The target is hydroxymyristoyl-ACP dehydratase from a Gammaproteobacteria bacterium.

Target sequence: MVNDSVNLRVAVSHPCFPGHFPGNPIVPGVVILDMVTENILARYPGCRISGFPKVKFLSPLSPDIEFLLTWEERPDGDIDFYCDTENLRLVQGRIRLDKTR

Starting antibody Fv, numbered sequentially along each chain: VH: EVQLQESGPSLVKPSQTLSLTCSVTGDSIAVKHLSWIRKFPGNKLEYMGYIEGNGSTKYHPSLKSRISITRDTSKNQHYLQLSSVTTEDTATYYCANLRRGYWGEGTLVTVSA VL: DIVLTQSPATLSVTPGDSVSLSCRASQSVDNRLHWYQQKSHESPRLLIKYASIRESGIPSRFSGSGSGTDFTLSINSVETEDFGMYFCQQSYNQLSTFGGGTKLEIK

In silico complex, binder last:
Amino acid sequence: MVNDSVNLRVAVSHPCFPGHFPGNPIVPGVVILDMVTENILARYPGCRISGFPKVKFLSPLSPDIEFLLTWEERPDGDIDFYCDTENLRLVQGRIRLDKTR
Amino acid sequence: EVQLQESGPSLVKPSQTLSLTCSVTGDSIAVKHLSWIRKFPGNKLEYMGYIEGNGSTKYHPSLKSRISITRDTSKNQHYLQLSSVTTEDTATYYCANLRRGYWGEGTLVTVSA
Amino acid sequence: DIVLTQSPATLSVTPGDSVSLSCRASQSVDNRLHWYQQKSHESPRLLIKYASIRESGIPSRFSGSGSGTDFTLSINSVETEDFGMYFCQQSYNQLSTFGGGTKLEIK
Repeated sequence: MVNDSVNLRVAVSHPCFPGHFPGNPIVPGVVILDMVTENILARYPGCRISGFPKVKFLSPLSPDIEFLLTWEERPDGDIDFYCDTENLRLVQGRIRLDKTR
Repeated sequence: EVQLQESGPSLVKPSQTLSLTCSVTGDSIAVKHLSWIRKFPGNKLEYMGYIEGNGSTKYHPSLKSRISITRDTSKNQHYLQLSSVTTEDTATYYCANLRRGYWGEGTLVTVSA
Repeated sequence: DIVLTQSPATLSVTPGDSVSLSCRASQSVDNRLHWYQQKSHESPRLLIKYASIRESGIPSRFSGSGSGTDFTLSINSVETEDFGMYFCQQSYNQLSTFGGGTKLEIK
């Protein structure tokens, strides 16, 4: 079972923040999922994301707040992932991988 | 590289307010979320509370009437205030980002008449 | 508070021995259990995060296992620099707690 982690953040300069939300910048969930998939796929060459069987957003993420992405392989080949600040869980979910052909 | 350094008085009298500063150098964005932890004589560690990047704080319930954690982002400094101290507050105080494993060197504060 | 109970309180070993340190939580903390080493007059050093992920720069003789309430830090072939205090810490709640520690000392 692969247990791995990477520290991530979304800079305040990120293009997702204009328009999300005036006076209260919050990282959109899709931006977090894009970062998750990009970083996990870097460890699985020859694979693609075919779906997200589960995703639960638990806490909002602000600009420049660092968080830790951790993940582990399931016996069925799906990947469980977790994004945490020091004291809060931001998101947890599951990714389905397929081989690229 | 990030470095954390606690500073403040090493001796405080009972009933006074303990005030400490944590100075952050290096990549200060990596430690916008900062916790205060203290180690008592006998090696017991207590998580006192934290401040997150958006300025929100949360404190241990046993301390919540006496503790204040604040930050000056322009100086890359965090502050701990603990009011109405007793000899039971004698400890080594650390500022830390636990997720990254960054800890200050710690500063021993003795509360004594 | 989530109480973390570490055992044994003291472990006396000879360099080259392999040891296991236990941390038990009063309720499930999933995999949000972390291990630190602290030597005299030093700050704690993160060894293992999320039960089993070794921090960068930590020797491969250190490993962690467990989930839920029962966790183990294993040291395969203890070296002289490994003697000191070992603490577990949970981050399941917003307010963390630490175990009481295990002292690893030379026999």

All structures and effects described here come from computational prediction, and none has been measured.

## Mutant 1: VL R32Y

In CDR-L1, VL R32 lies against the target's R89, a residue of like charge. Replacing it with tyrosine is predicted to be harmless, with no real gain, so the starting sequence remains the working design. The ring packs on target Y82 and R89 and hydrogen-bonds to target Q92, but CDR-L2 loses contacts with target N3 and D4, which may cancel the benefit.

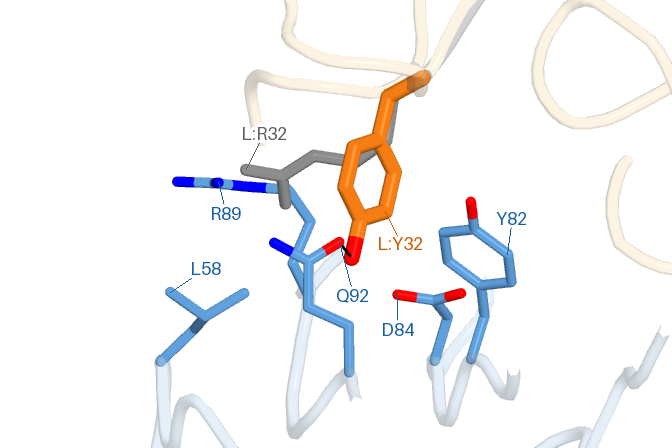
VL R32Y near target Y82, R89 and Q92, with the old side chain gray, the new one orange and target residues blue. These views use one predicted model apiece and draw its polar contacts as dashes; only those that persist from model to model count as bonds in the text.

## Mutant 2: VL R32T

The same arginine beside target R89 now becomes a small, neutral threonine. Predicted binding is stronger, and this mutant becomes the working design. VL T32 only grazes target D84 and R89, so relief of charge repulsion is a possible cause, at least in this background.

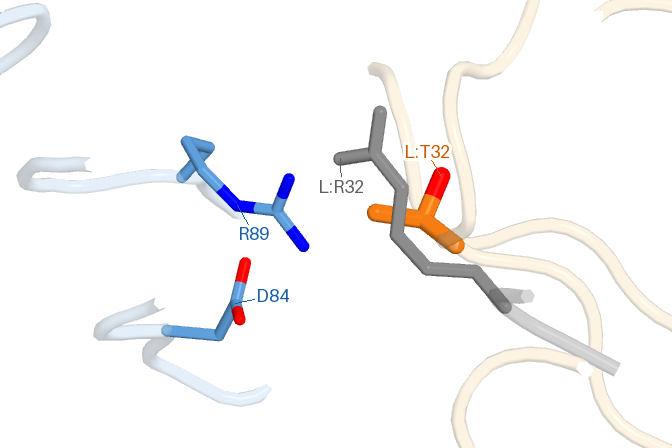
VL R32T with target D84 and R89.

## Mutant 3: VL Q94E

VL Q94, in CDR-L3, packs on target L88 and hydrogen-bonds through its backbone to target N87. With glutamate here, predicted binding is about the same, and the change is not kept. The L88 contact goes, but backbone bonding to N87 persists, perhaps because it needs no particular side chain.

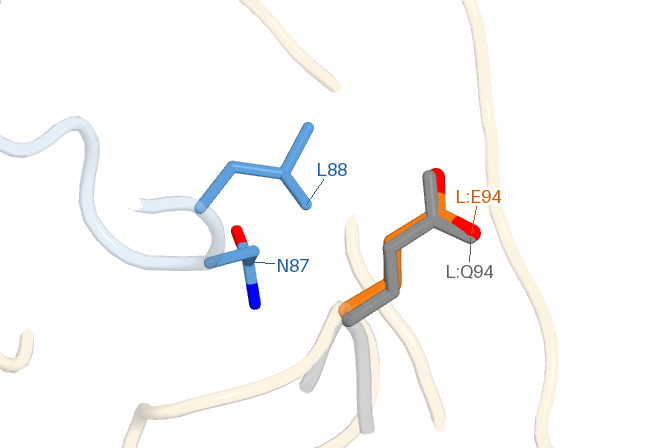
VL Q94E with target N87 and L88.

## Mutant 4: VH E52D + VL I53L

VH E52, in CDR-H2, has no lasting target contact, while VL I53, in CDR-L2, packs on target N3 and T70. Together these conservative changes are predicted to be helpful, and both enter the working design.

VH D52 still makes no steady contact, whereas VL L53 lies along target N3, D4 and S5. The heavy chain's hydrogen bonds also shift: VH Y50, N54 and N97 gain bonds to target N87, S62 and E86, respectively, as VH H33, S35 and Y47 lose theirs. The Fv may settle into a better fit, though neither change can be credited alone.

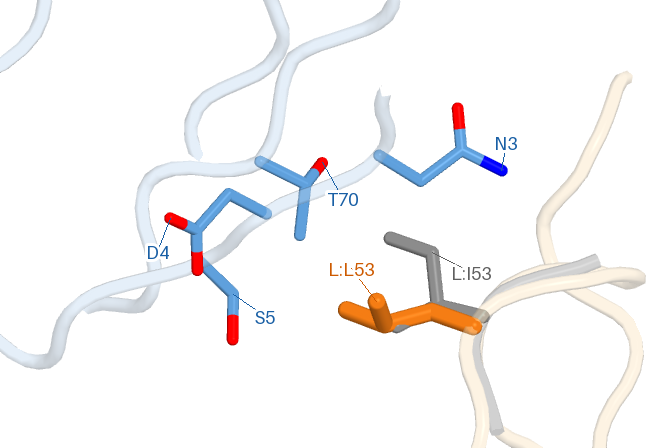
VL I53L with target N3, D4, S5 and T70.

## Mutant 5: VL T32Y

Tyrosine replaces VL T32, which only brushes target D84 and R89. Predicted binding is much weaker, and threonine stays. The model cannot place this mutant confidently, so no contacts explain the loss. Since tyrosine was tolerated in mutant 1, its effect seems to depend on the surrounding sequence.

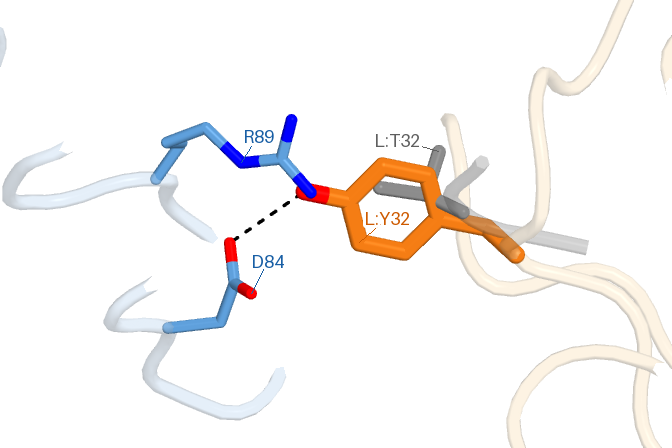
VL T32Y with target D84 and R89.

## Mutant 6: VH R99Y

From CDR-H3, VH R99 forms salt bridges with target E66 and E86, hydrogen-bonds to N7, and packs on E66, L68, T85 and E86. The change to tyrosine is predicted to be harmful and is discarded. The ring keeps the packing and the N7 bond, and adds bonds to the backbone of target F67 and L68. However, the salt bridges disappear, as do the bonds from VH Y50 and N97, so a rigid ring may disturb its neighbours.

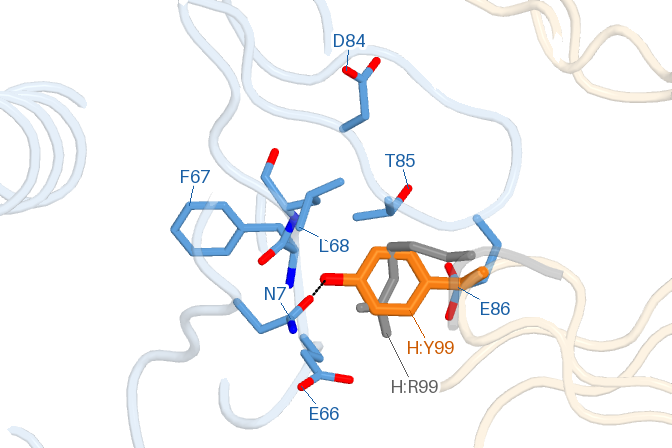
VH R99Y among target N7, E66, F67, L68, T85 and E86.

## Mutant 7: VH Y50Q + VL N31Y

VH Y50, in CDR-H2, packs on and hydrogen-bonds to target N87, and VL N31, in CDR-L1, hydrogen-bonds to target R89. The pair of changes is predicted to be very harmful, and neither is retained. No reliable pose emerges. Lost aromatic packing or added bulk near R89 could be responsible, but the two cannot be separated.

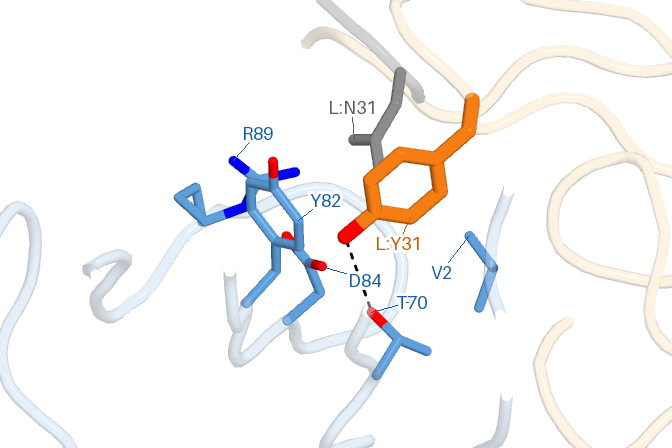
VL N31Y with target Y82, D84 and R89.

## Mutant 8: VH H33F + VL Y50F

VH H33, in CDR-H1, rests on target E86 and N87, while VL Y50, in CDR-L2, covers target L68, T70 and D84. With phenylalanine at both positions, predicted binding is weaker, and the working design stands. VL F50 keeps its packing, but VH F33 loses N87, and VH N97 and R99 lose polar contacts with target E86. Less polar rings may suit this surface poorly, although either change could be the cause.

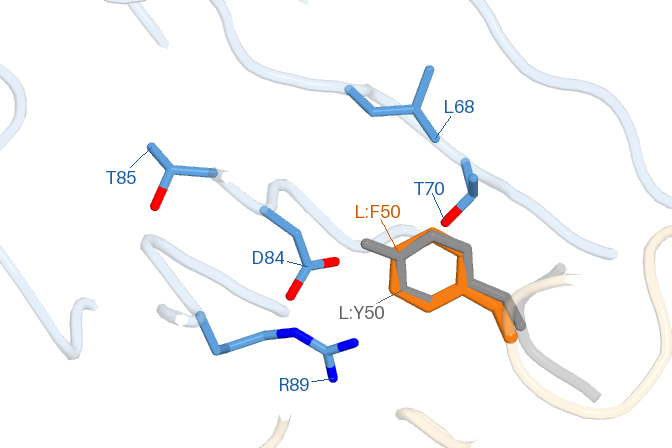
VL Y50F with target L68, T70 and D84.

## Mutant 9: VL Y50H + VL S91N

This mutant alters VL Y50, which lies over target L68, T70 and D84, and VL S91 in CDR-L3, which scarcely reaches target E86 and N87. The combination is predicted to be harmful and is dropped. VL H50 hydrogen-bonds to D84 and VL N91 to the E86 backbone, yet the smaller ring no longer covers L68. That lost packing may outweigh the new bonds, though the asparagine could also contribute.

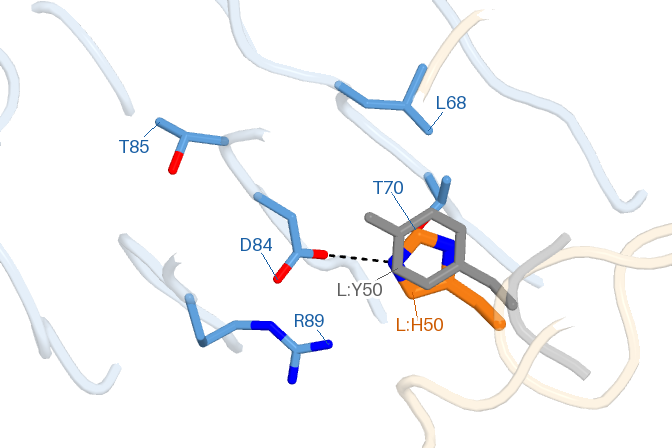
VL Y50H with target L68, T70 and D84.

## Mutant 10: VH G53L

VH G53, in CDR-H2, makes only glancing contact with target I65. Leucine leaves predicted binding far weaker, so glycine remains. Without a confident pose the reason is uncertain, but the loop may need glycine's backbone freedom or lack room for a side chain.

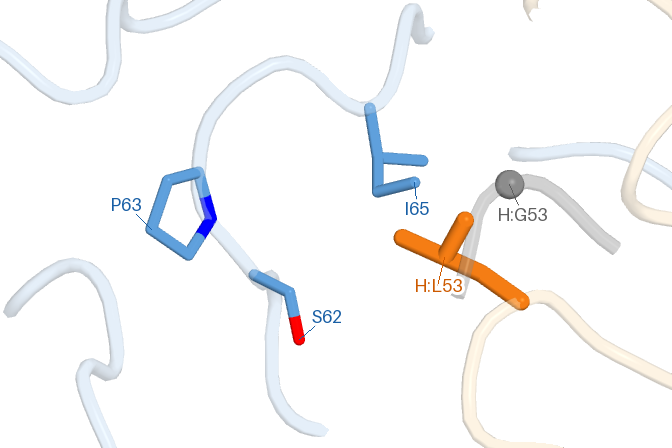
VH G53L with target S62, P63 and I65.

## Mutant 11: VH R100H

VH R100, in CDR-H3, packs on target N7 and forms a salt bridge with target E66. Histidine is predicted to be very harmful and is not adopted. It hydrogen-bonds to E66 but loses the salt bridge and the N7 packing, probably because it is shorter and mostly uncharged.

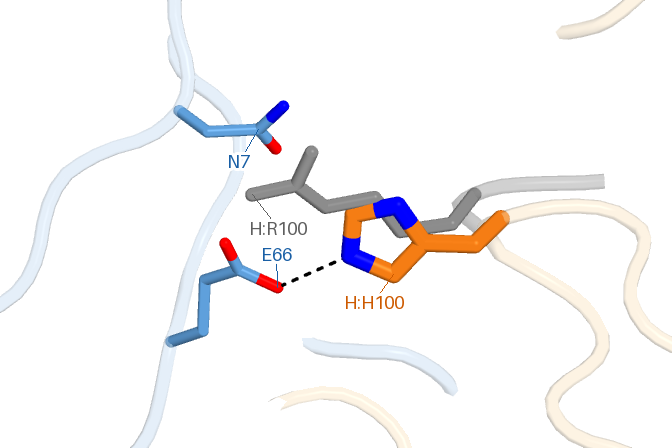
VH R100H with target N7 and E66.

## Mutant 12: VL T32R

VL T32, at the fringe of target D84 and R89, reverts to the original arginine. Predicted binding is stronger, and the reversion joins the working design. VL R32 again packs on R89 despite their like charges, while VL K49 gains a hydrogen bond to target S5 and VL Y50 gains one to D84. The preference of mutant 2 is thus reversed. With VH D52 and VL L53 present, improved contacts nearby may outweigh any repulsion.

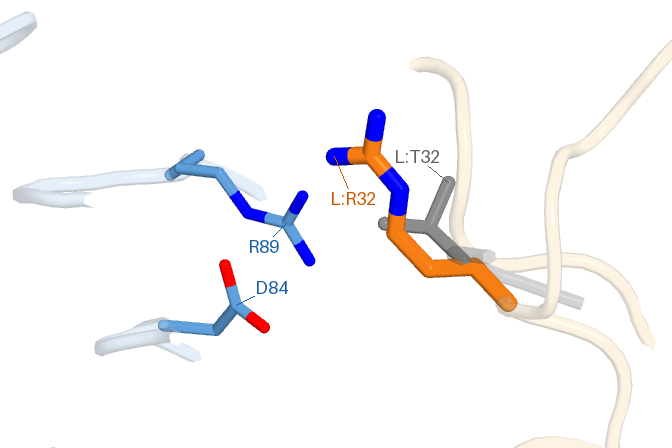
VL T32R with target D84 and R89.

## Mutant 13: VH D27P + VL S96V

Both residues are marginal to the interface, VH D27 in CDR-H1 near target R9 and VL S96 in CDR-L3 near target N87. Changing them together is predicted to be very harmful, and both stay as they were. The model finds no dependable pose. Proline or a branched valine might distort its loop, but the effect cannot be assigned to either.

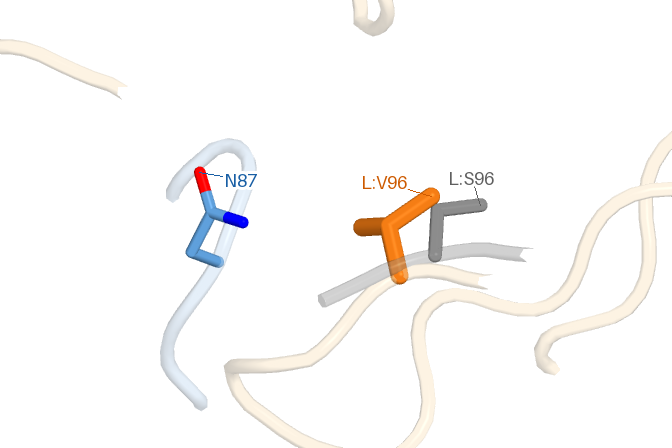
VL S96V with target N87.

## Mutant 14: VH R99L

Leucine replaces VH R99, which pairs with target E66 and E86, bonds to N7 and packs along F67, L68 and T85. The change is predicted to be harmless but offers no advantage, so arginine is kept. VH L99 packs on E66, F67 and E86, and its backbone bonds to E86. VH S35 and L98 also gain bonds to E86, and VH Y47 to target N87, perhaps offsetting the lost salt bridges. Positive charge therefore seems dispensable here, and shape may be what separates leucine from tyrosine.

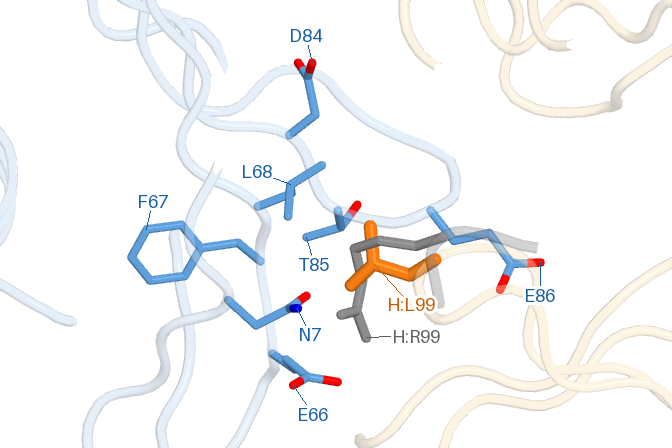
VH R99L among target N7, E66, F67, L68, T85 and E86.

## Mutant 15: VL Q94E

VL Q94, still packed on target L88 and backbone-bonded to target N87, is changed to glutamate in the current background. This time predicted binding is much weaker, and glutamine remains. Both contacts survive, so they do not explain the drop. A negative charge near target E86 might be costly in this setting, though it was tolerated in mutant 3.

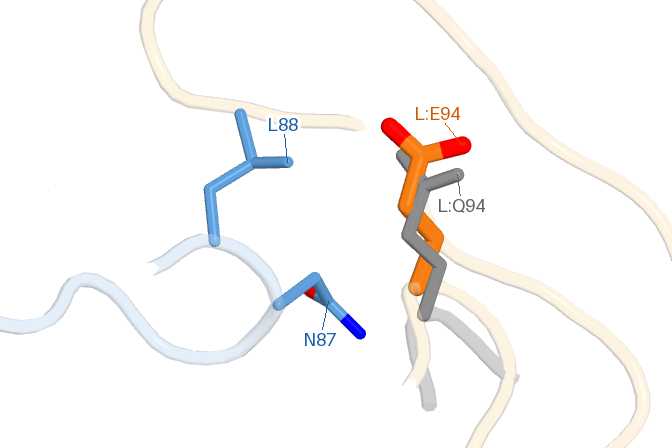
VL Q94E with target N87 and L88.

## Mutant 16: VL Y50F

VL Y50 now packs on target L68 and T70 and hydrogen-bonds to target D84. Removing just its hydroxyl is predicted to be very harmful, so tyrosine is retained. Phenylalanine packs on all of these residues but cannot bond to D84. The hydroxyl probably matters because it gives that carboxylate a polar partner.

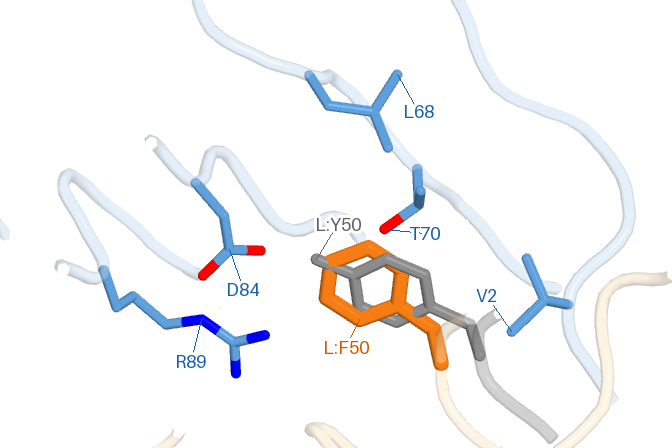
VL Y50F with target L68, T70 and D84.

## The final design

The best design overall is mutant 12: VH: EVQLQESGPSLVKPSQTLSLTCSVTGDSIAVKHLSWIRKFPGNKLEYMGYIDGNGSTKYHPSLKSRISITRDTSKNQHYLQLSSVTTEDTATYYCANLRRGYWGEGTLVTVSA VL: DIVLTQSPATLSVTPGDSVSLSCRASQSVDNRLHWYQQKSHESPRLLIKYASLRESGIPSRFSGSGSGTDFTLSINSVETEDFGMYFCQQSYNQLSTFGGGTKLEIK

It differs from the start only by VH E52D + VL I53L. Its predicted binding is much stronger, although the modelled interface is only moderately confident.

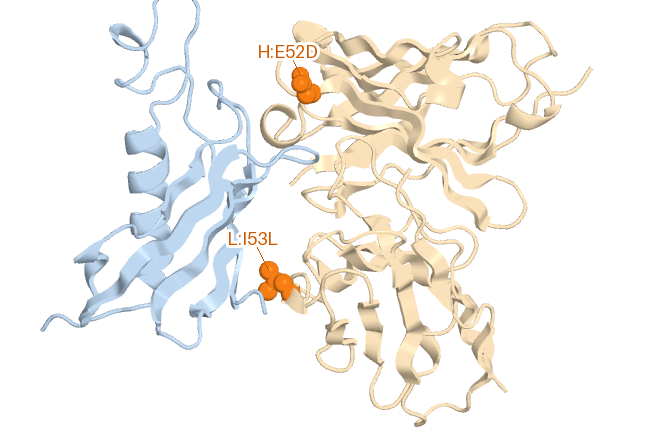
The final complex, with the target pale blue, the binder pale orange and side chains that differ from the start as orange spheres.

## What the target wants

The predictions favor a long, positive side chain at VH 100 to meet target E66, and tyrosine at VL 50 to cover target L68 and T70 while bonding to D84. VH 99 sits between target E66 and E86 and accepts arginine or leucine more readily than tyrosine. Target E86 and N87 are met by polar groups from VH H33, Y50 and N97 and by the backbone of VL Q94. VL L53, favored together with VH D52, lies along the target's N-terminal segment. In that background, arginine is preferred at VL 32 despite nearby target R89.

The predictions argue against leucine at VH 53, histidine at VH 100 and phenylalanine at VL 50. Tyrosine at VL 32 and glutamate at VL 94 are risky, since each is harmless in one background and very harmful in another.